# Interface changes in a minibinder against a bacterial CoA-binding domain-containing protein

A tryptophan on a helix near the C-terminus marked the binding site on the target, a bacterial CoA-binding domain-containing protein. Around it lay isoleucine, leucine and proline side chains, interspersed with charged residues.

Target sequence: MQAAHNLIASASPTMSANPSYADEQDTMRRLLSGKTIAVVGLSPRPTRPSYDVARYLQQAGYRIVPVNPQHAGEDVLGEPCYASLTEAATTLAAAGQRIDLVDIFRRSEQVLPVVQEAATLGVGGIWVQLGIVNDEAMAVARNAGIPAVQDRCTKIEHWRLGIAEQK

Starting sequence of the 64-residue minibinder: GEEDIEEFLRVVNNPERLRRFLRRMLRKAEREGYTRMEAKHIFFDRFKEGFSDRSLDVFLDFFR

Modelled complex:
Amino acid sequence: MQAAHNLIASASPTMSANPSYADEQDTMRRLLSGKTIAVVGLSPRPTRPSYDVARYLQQAGYRIVPVNPQHAGEDVLGEPCYASLTEAATTLAAAGQRIDLVDIFRRSEQVLPVVQEAATLGVGGIWVQLGIVNDEAMAVARNAGIPAVQDRCTKIEHWRLGIAEQK
Amino acid sequence: GEEDIEEFLRVVNNPERLRRFLRRMLRKAEREGYTRMEAKHIFFDRFKEGFSDRSLDVFLDFFR
């Protein structure tokens, strides 16, 4: 259990342009506090990071909403896959649900359009996966008032932070 | 296998030795056709119970 890794950060937030990991931990906890995670770029191949991460989060109790135009209309992890965030959000809204987190597995140059779309939809948060950095996209999220992190893995941080199973 | 987990546990708390171990494991995984990011997730799953916060940070930094 990850509870043994619960070390207290040494200081209150440093007010710089580059937030400390402790500040980022608070953001990550908030981003993982909802129920519904749209996974953009989710691959149906089990060895791919997007599938592995989405499966972990599903097993942890999140509803996974796959978004990938190349697999639209298929089932991925037992969920219908949508061509776009907008299609997913529209369908969820008809059922009284929302996207709490957008988890992005796209190459860095492809992240900005996804974040711009997410911002128009009023999603609860934005997460750009480990190894993927787009500062322009992060600025869009920030300017829209949407909490966001980048260059972190949702699976690893969920485990490391000891976040309880969602229902 | 089990031999890899035993070696991991011997080295996990020494950053130099952990990085050397990860480099060897990554070369093996890449020979088997895995990308660097696929290997990262496979290794995390295999070794996660042995990480401290410090050694997990070394692991993540190795894959940056």

All structures were predicted, and each effect came from comparing computed interfaces rather than from measurement. Each round altered the best design so far, called the reference, and was judged against it. At the start, the binder met the target through helix 3, helix 4 and its C-terminal residue.

## Helix 3 and the surrounding scaffold

According to the structural model, F44P in round 1 decreased binding to the target. In helix 3 of the binder, F44 had rested against target K155, I156 and W159, whereas the variant could not be placed reliably. Proline removes the aromatic ring and breaks helical hydrogen bonding, and either effect could have contributed. The change was dropped.

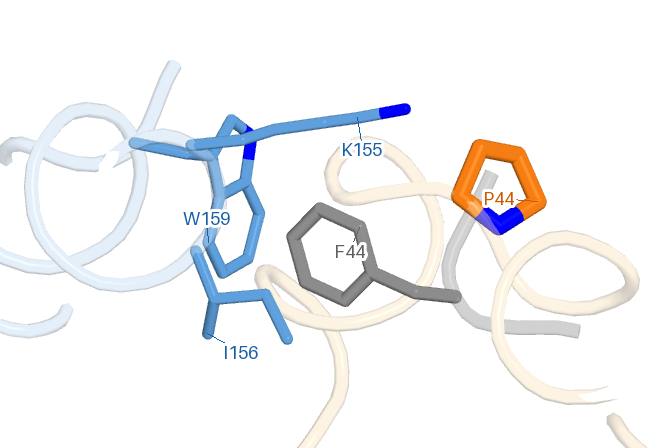
F44P is overlaid on the earlier pose, with the old side chain gray, the new one orange and target K155, I156 and W159 blue. Each close-up shows one of several predicted models, with close polar atoms joined by dashes; some don't hold up in repeat predictions, and the text doesn't count them.

Given E38Q and F51R in round 2, the model expected diminished binding. Binder E38 had formed a salt bridge with target R48 and lain against T47 and P49, while F51, in a binder loop, had no stable target contact. The variant's position was uncertain, and it was discarded. Neutralizing E38 was a plausible cause, but charging position 51 might also have disturbed the fold.

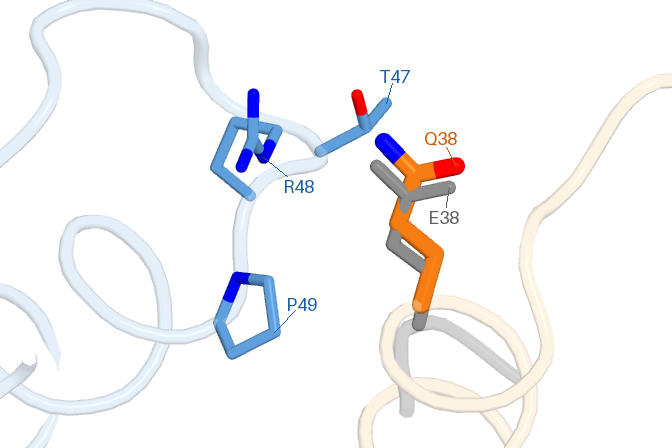
E38Q is overlaid on the earlier pose beside target T47, R48 and P49.

In round 3, I5V appeared to have essentially no effect on predicted binding. Neither side chain at this helix 1 position engaged the target consistently, so the lost methyl group probably mattered little. The reference kept I5.

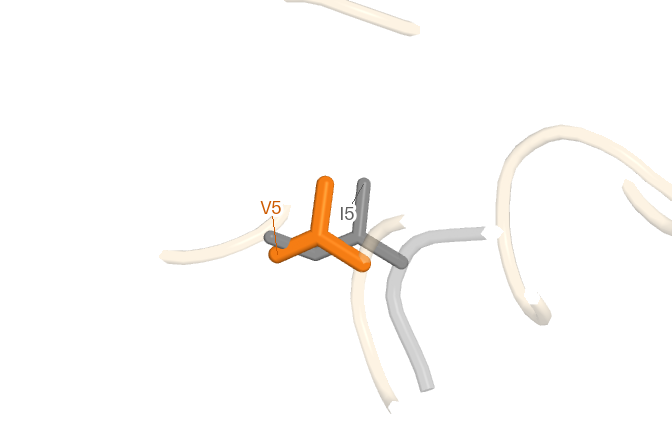
I5V is shown with no target residue near enough to draw.

Y34W with K48A, in round 4, appeared detrimental to modelled binding. Binder K48 had leaned on target W159, while Y34, in a binder loop, had made no lasting contact. No dependable complex emerged. Alanine cannot cover an indole ring as lysine can, although the bulkier loop residue may have shared responsibility. Neither change was kept.

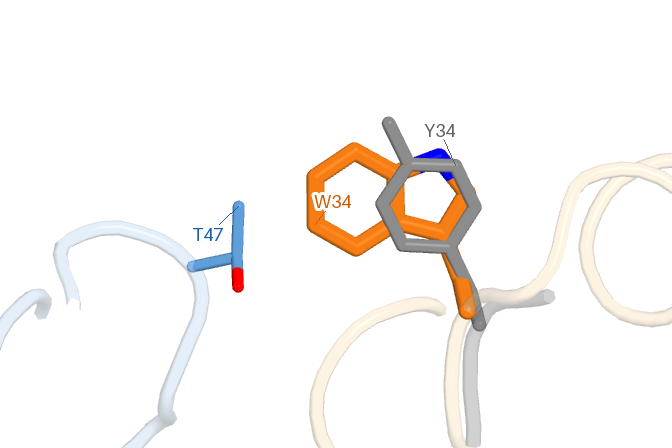
Y34W is overlaid on the earlier pose near target T47.

## The interface rim and the C-terminus

According to the model, K40A with D53R in round 5 greatly increased binding. Binder K40 had touched target L130, a contact that A40 gave up. In helix 4, D53 had grazed target R160, and R53 only brushed target Y21, Q25 and R160. These contacts did not explain the gain, and neither change could be credited alone. The pair became part of the reference.

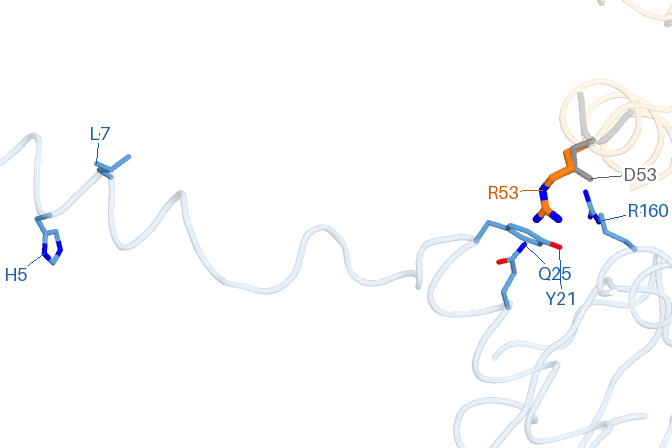
D53R is shown with target residues including Y21, Q25 and R160.

Given R53Q and R64E in round 6, weaker binding was expected. Binder Q53 hydrogen-bonded to target R160, and binder H41 gained contact with target C153. However, the terminal R64 had formed a salt bridge with target D151, and E64 instead put a negative charge beside that aspartate. This reversal may have outweighed the new contacts, and the reference stood.

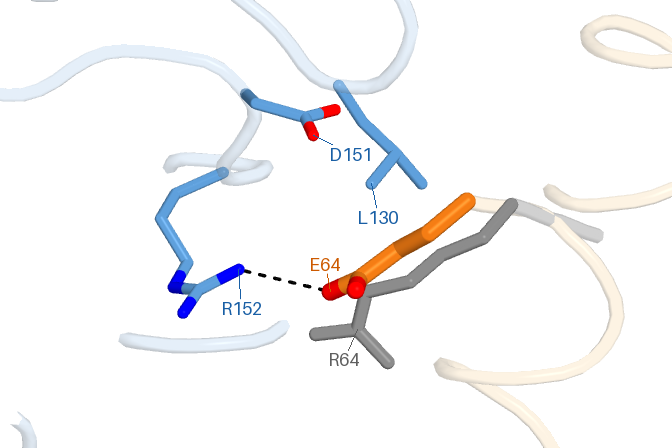
R64E is shown with target L130, D151 and R152.

In round 7, M37L with R64F appeared to impair predicted binding severely. Binder residue 37, in helix 3, shifted from target L130 to P49, while F64 settled on L130 without the bridge to target D151. Binder E38 also traded target P49 for T47, and binder L56 lost target I156. The new hydrophobic contacts apparently could not offset these losses, and both changes were rejected.

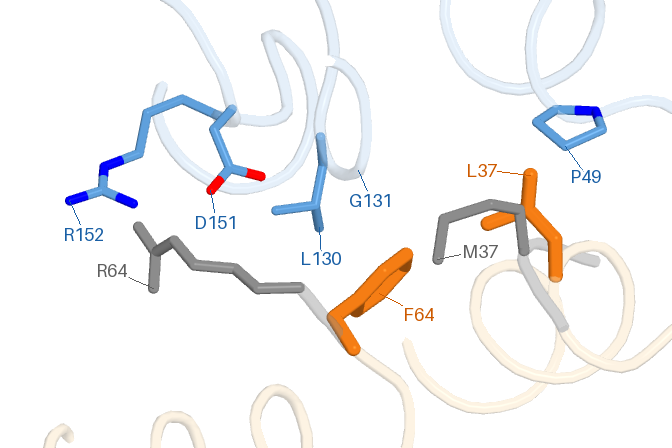
R64F and M37L are shown with target P49, L130, G131, D151 and R152.

## Salt bridges and hydrophobic contacts of helices 3 and 4

D45R with D57E, in round 8, appeared highly detrimental to computed binding. Binder D45 had paired with target K155, despite lying near target D52, and binder D57 had paired with target R160. The variant lacked a reliable placement and was dropped. An arginine facing K155 seemed the likelier problem, though the longer glutamate could also have strained its salt bridge.

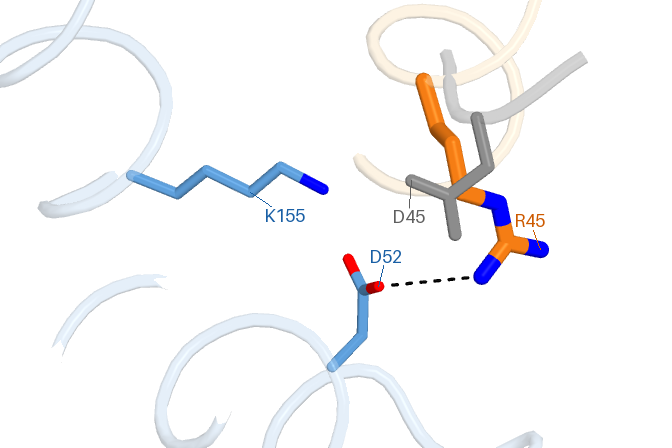
D45R is shown with target D52 and K155.

According to the model, L56A with R64M in round 9 sharply decreased binding. Binder L56 had nestled against target I156, W159 and R160, a surface that alanine is probably too small to cover. Methionine, in turn, lacks the charge to pair with target D151. The resulting complex was too uncertain to interpret, and the reference was retained.

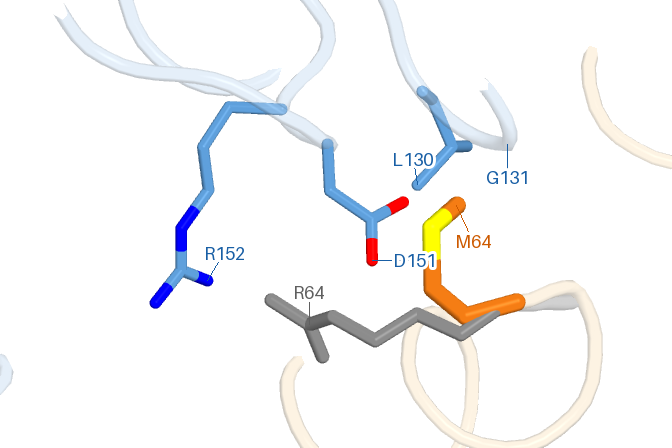
R64M is overlaid on the earlier pose beside target L130, G131, D151 and R152.

Given E38N and R64E in round 10, the model expected greatly diminished binding. The changes removed the charges that had complemented target R48 and D151, and no clear binding mode remained. The loss exceeded that of round 6, which also included R64E, hinting that the acid at binder position 38 mattered. Both changes were discarded.

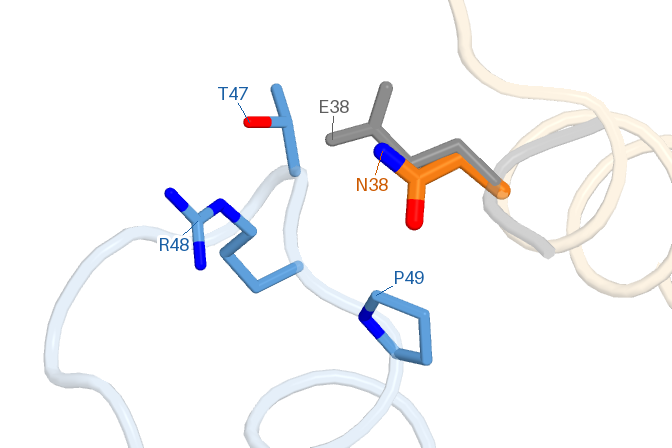
E38N is shown with target T47, R48 and P49.

In round 11, F44M appeared to impair modelled binding heavily. The variant could not be positioned with confidence and was set aside. Unlike proline, methionine suits a helix, so the two results together suggested that target K155, I156 and W159 favored the broad, rigid ring of phenylalanine.

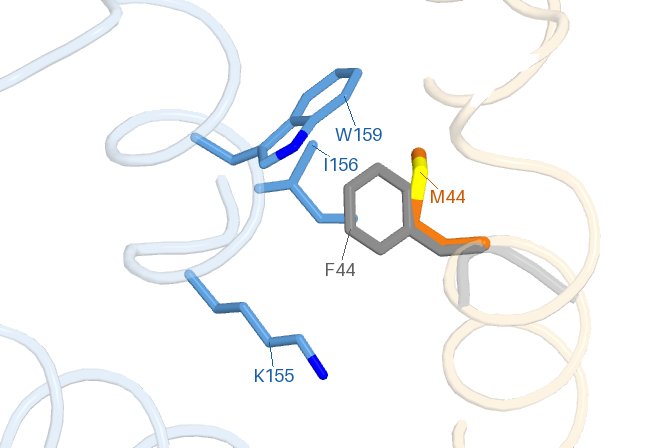
F44M is overlaid on the earlier pose beside target K155, I156 and W159.

E38K with D57I, in round 12, appeared strongly detrimental to predicted binding. The first change reversed the charge facing target R48, and the second removed the acid paired with target R160. Either could have accounted for the poorly defined complex, and neither was adopted.

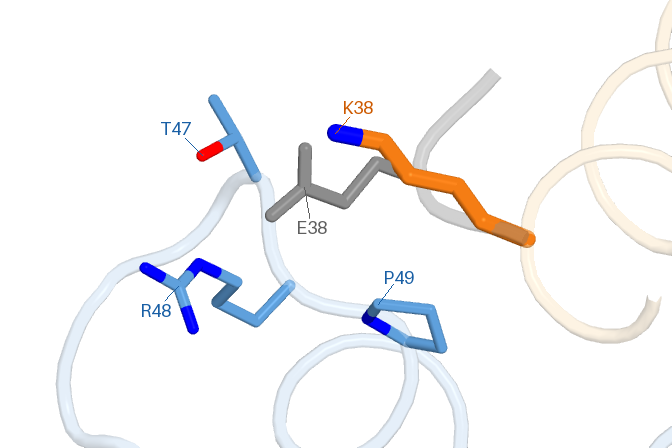
E38K is shown with target T47, R48 and P49.

According to the model, L56R in round 13 greatly decreased binding. It introduced a long cationic side chain where leucine had met target I156, W159 and the positively charged R160. No trustworthy arrangement was found, and L56 stayed. Like round 9, this was consistent with a need for hydrophobic bulk here.

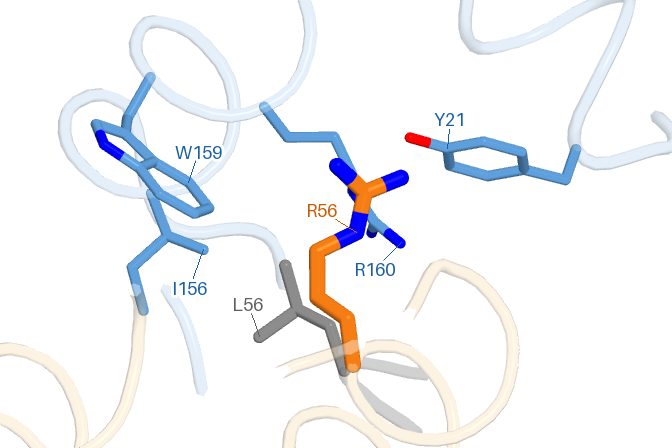
L56R is overlaid on the earlier pose beside target Y21, I156, W159 and R160.

Given L60I in round 14, the model expected much improved binding. Both isomers sat against target I156 from helix 4, but binder R64 now gained a hydrogen bond to the backbone of target D151. Branching closer to the main chain may have adjusted the packing and seated the C-terminus better. The variant became the reference.

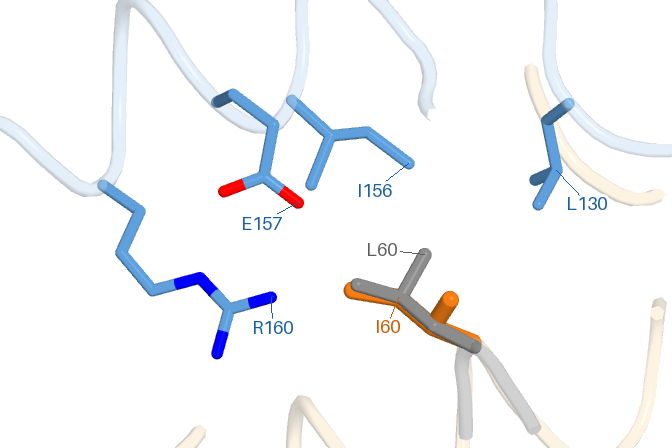
L60I is shown with target L130, I156, E157 and R160.

## Polar positions around the hydrophobic patch

In round 15, R53D appeared to improve predicted binding. In the reference, binder R53 had hydrogen-bonded to target Y21 but also pressed against the like-charged target R160. The restored aspartate only skimmed R160, so relief of repulsion plausibly outweighed the lost bond. The reversion was carried forward. It also pointed to K40A as the source of the gain in round 5, although that change was never tested alone.

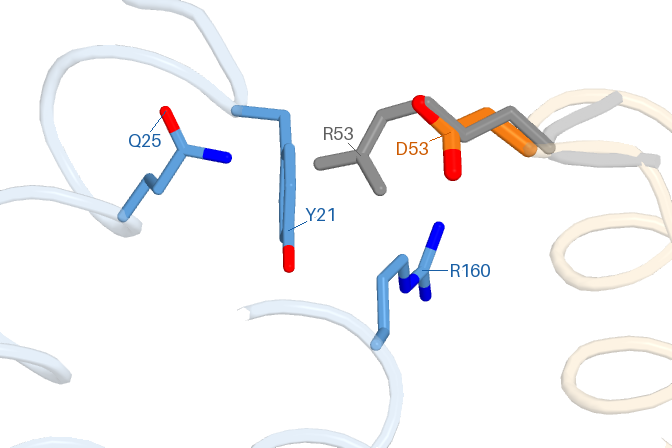
R53D is shown with target Y21, Q25 and R160.

H41Y with I60L, in round 16, appeared detrimental to computed binding. In helix 3, Y41 kept the contact with target P49 and reached target V53 and C153, but lost the histidine's hydrogen bond to target D52. Binder I60 had by then touched both target L130 and I156, whereas L60 met only I156. Because I60L undid an earlier gain, the tyrosine's own effect remained unclear. The reference was unchanged.

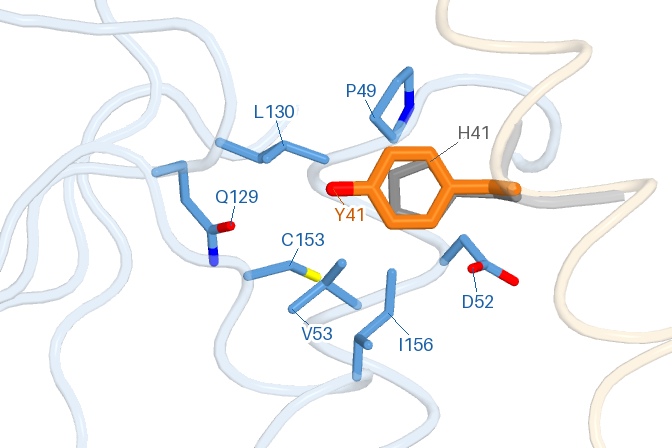
H41Y is shown with target residues including P49, D52, V53 and C153.

According to the model, E49I with R64D in round 17 decreased binding by a wide margin. Binder position 49, in helix 3, made only glancing contact with target W159 in either form. D64 still touched target L130, but lost the salt bridge and backbone hydrogen bond to target D151 and brought a like charge near it. Binder M37 and E38 also lost target P49 and T47, respectively. The contacts implicated R64D without isolating it, and neither change was kept.

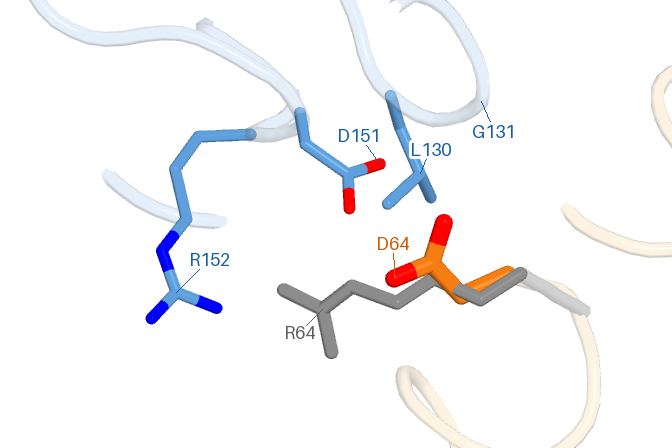
R64D is shown with target L130, G131, D151 and R152.

## The whole interface

The best design was the reference from round 15. It differed from the start only by K40A and L60I, and was predicted to bind far better, with a confidently modelled interface.

Final sequence: GEEDIEEFLRVVNNPERLRRFLRRMLRKAEREGYTRMEAAHIFFDRFKEGFSDRSLDVFIDFFR

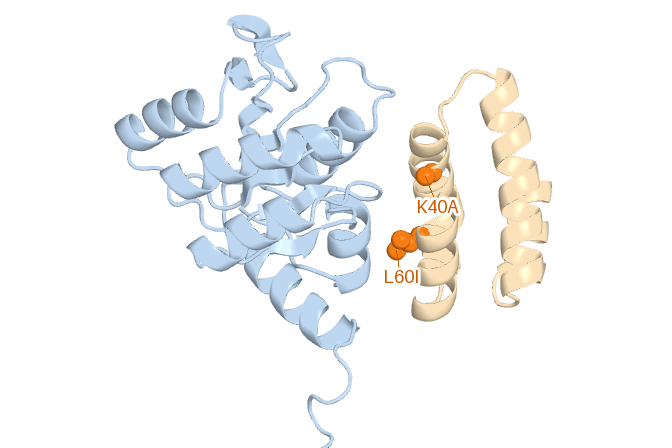
The final complex is shown with the target pale blue, the binder pale orange and the K40A and L60I side chains as orange spheres.

The predictions favored a hydrophobic center on the binder: an aromatic F44 against target K155, I156 and W159, a leucine at 56 against target I156, W159 and R160, and isoleucine rather than leucine at 60, against target L130 and I156. Binder M37 covered target P49 and L130, binder K48 lay on target W159, and binder H41 hydrogen-bonded to target D52.

Around this center, the predictions favored complementary charges, with binder E38, D45 and D57 facing target R48, K155 and R160, and binder R64 facing target D151, although that evidence came from paired changes. They also preferred aspartate to arginine at binder position 53 and, less certainly, a small residue at 40. They argued against proline or methionine at 44, positive charge beside target R160, removal of the bridging acids, and replacement of the terminal arginine with an acidic or hydrophobic residue.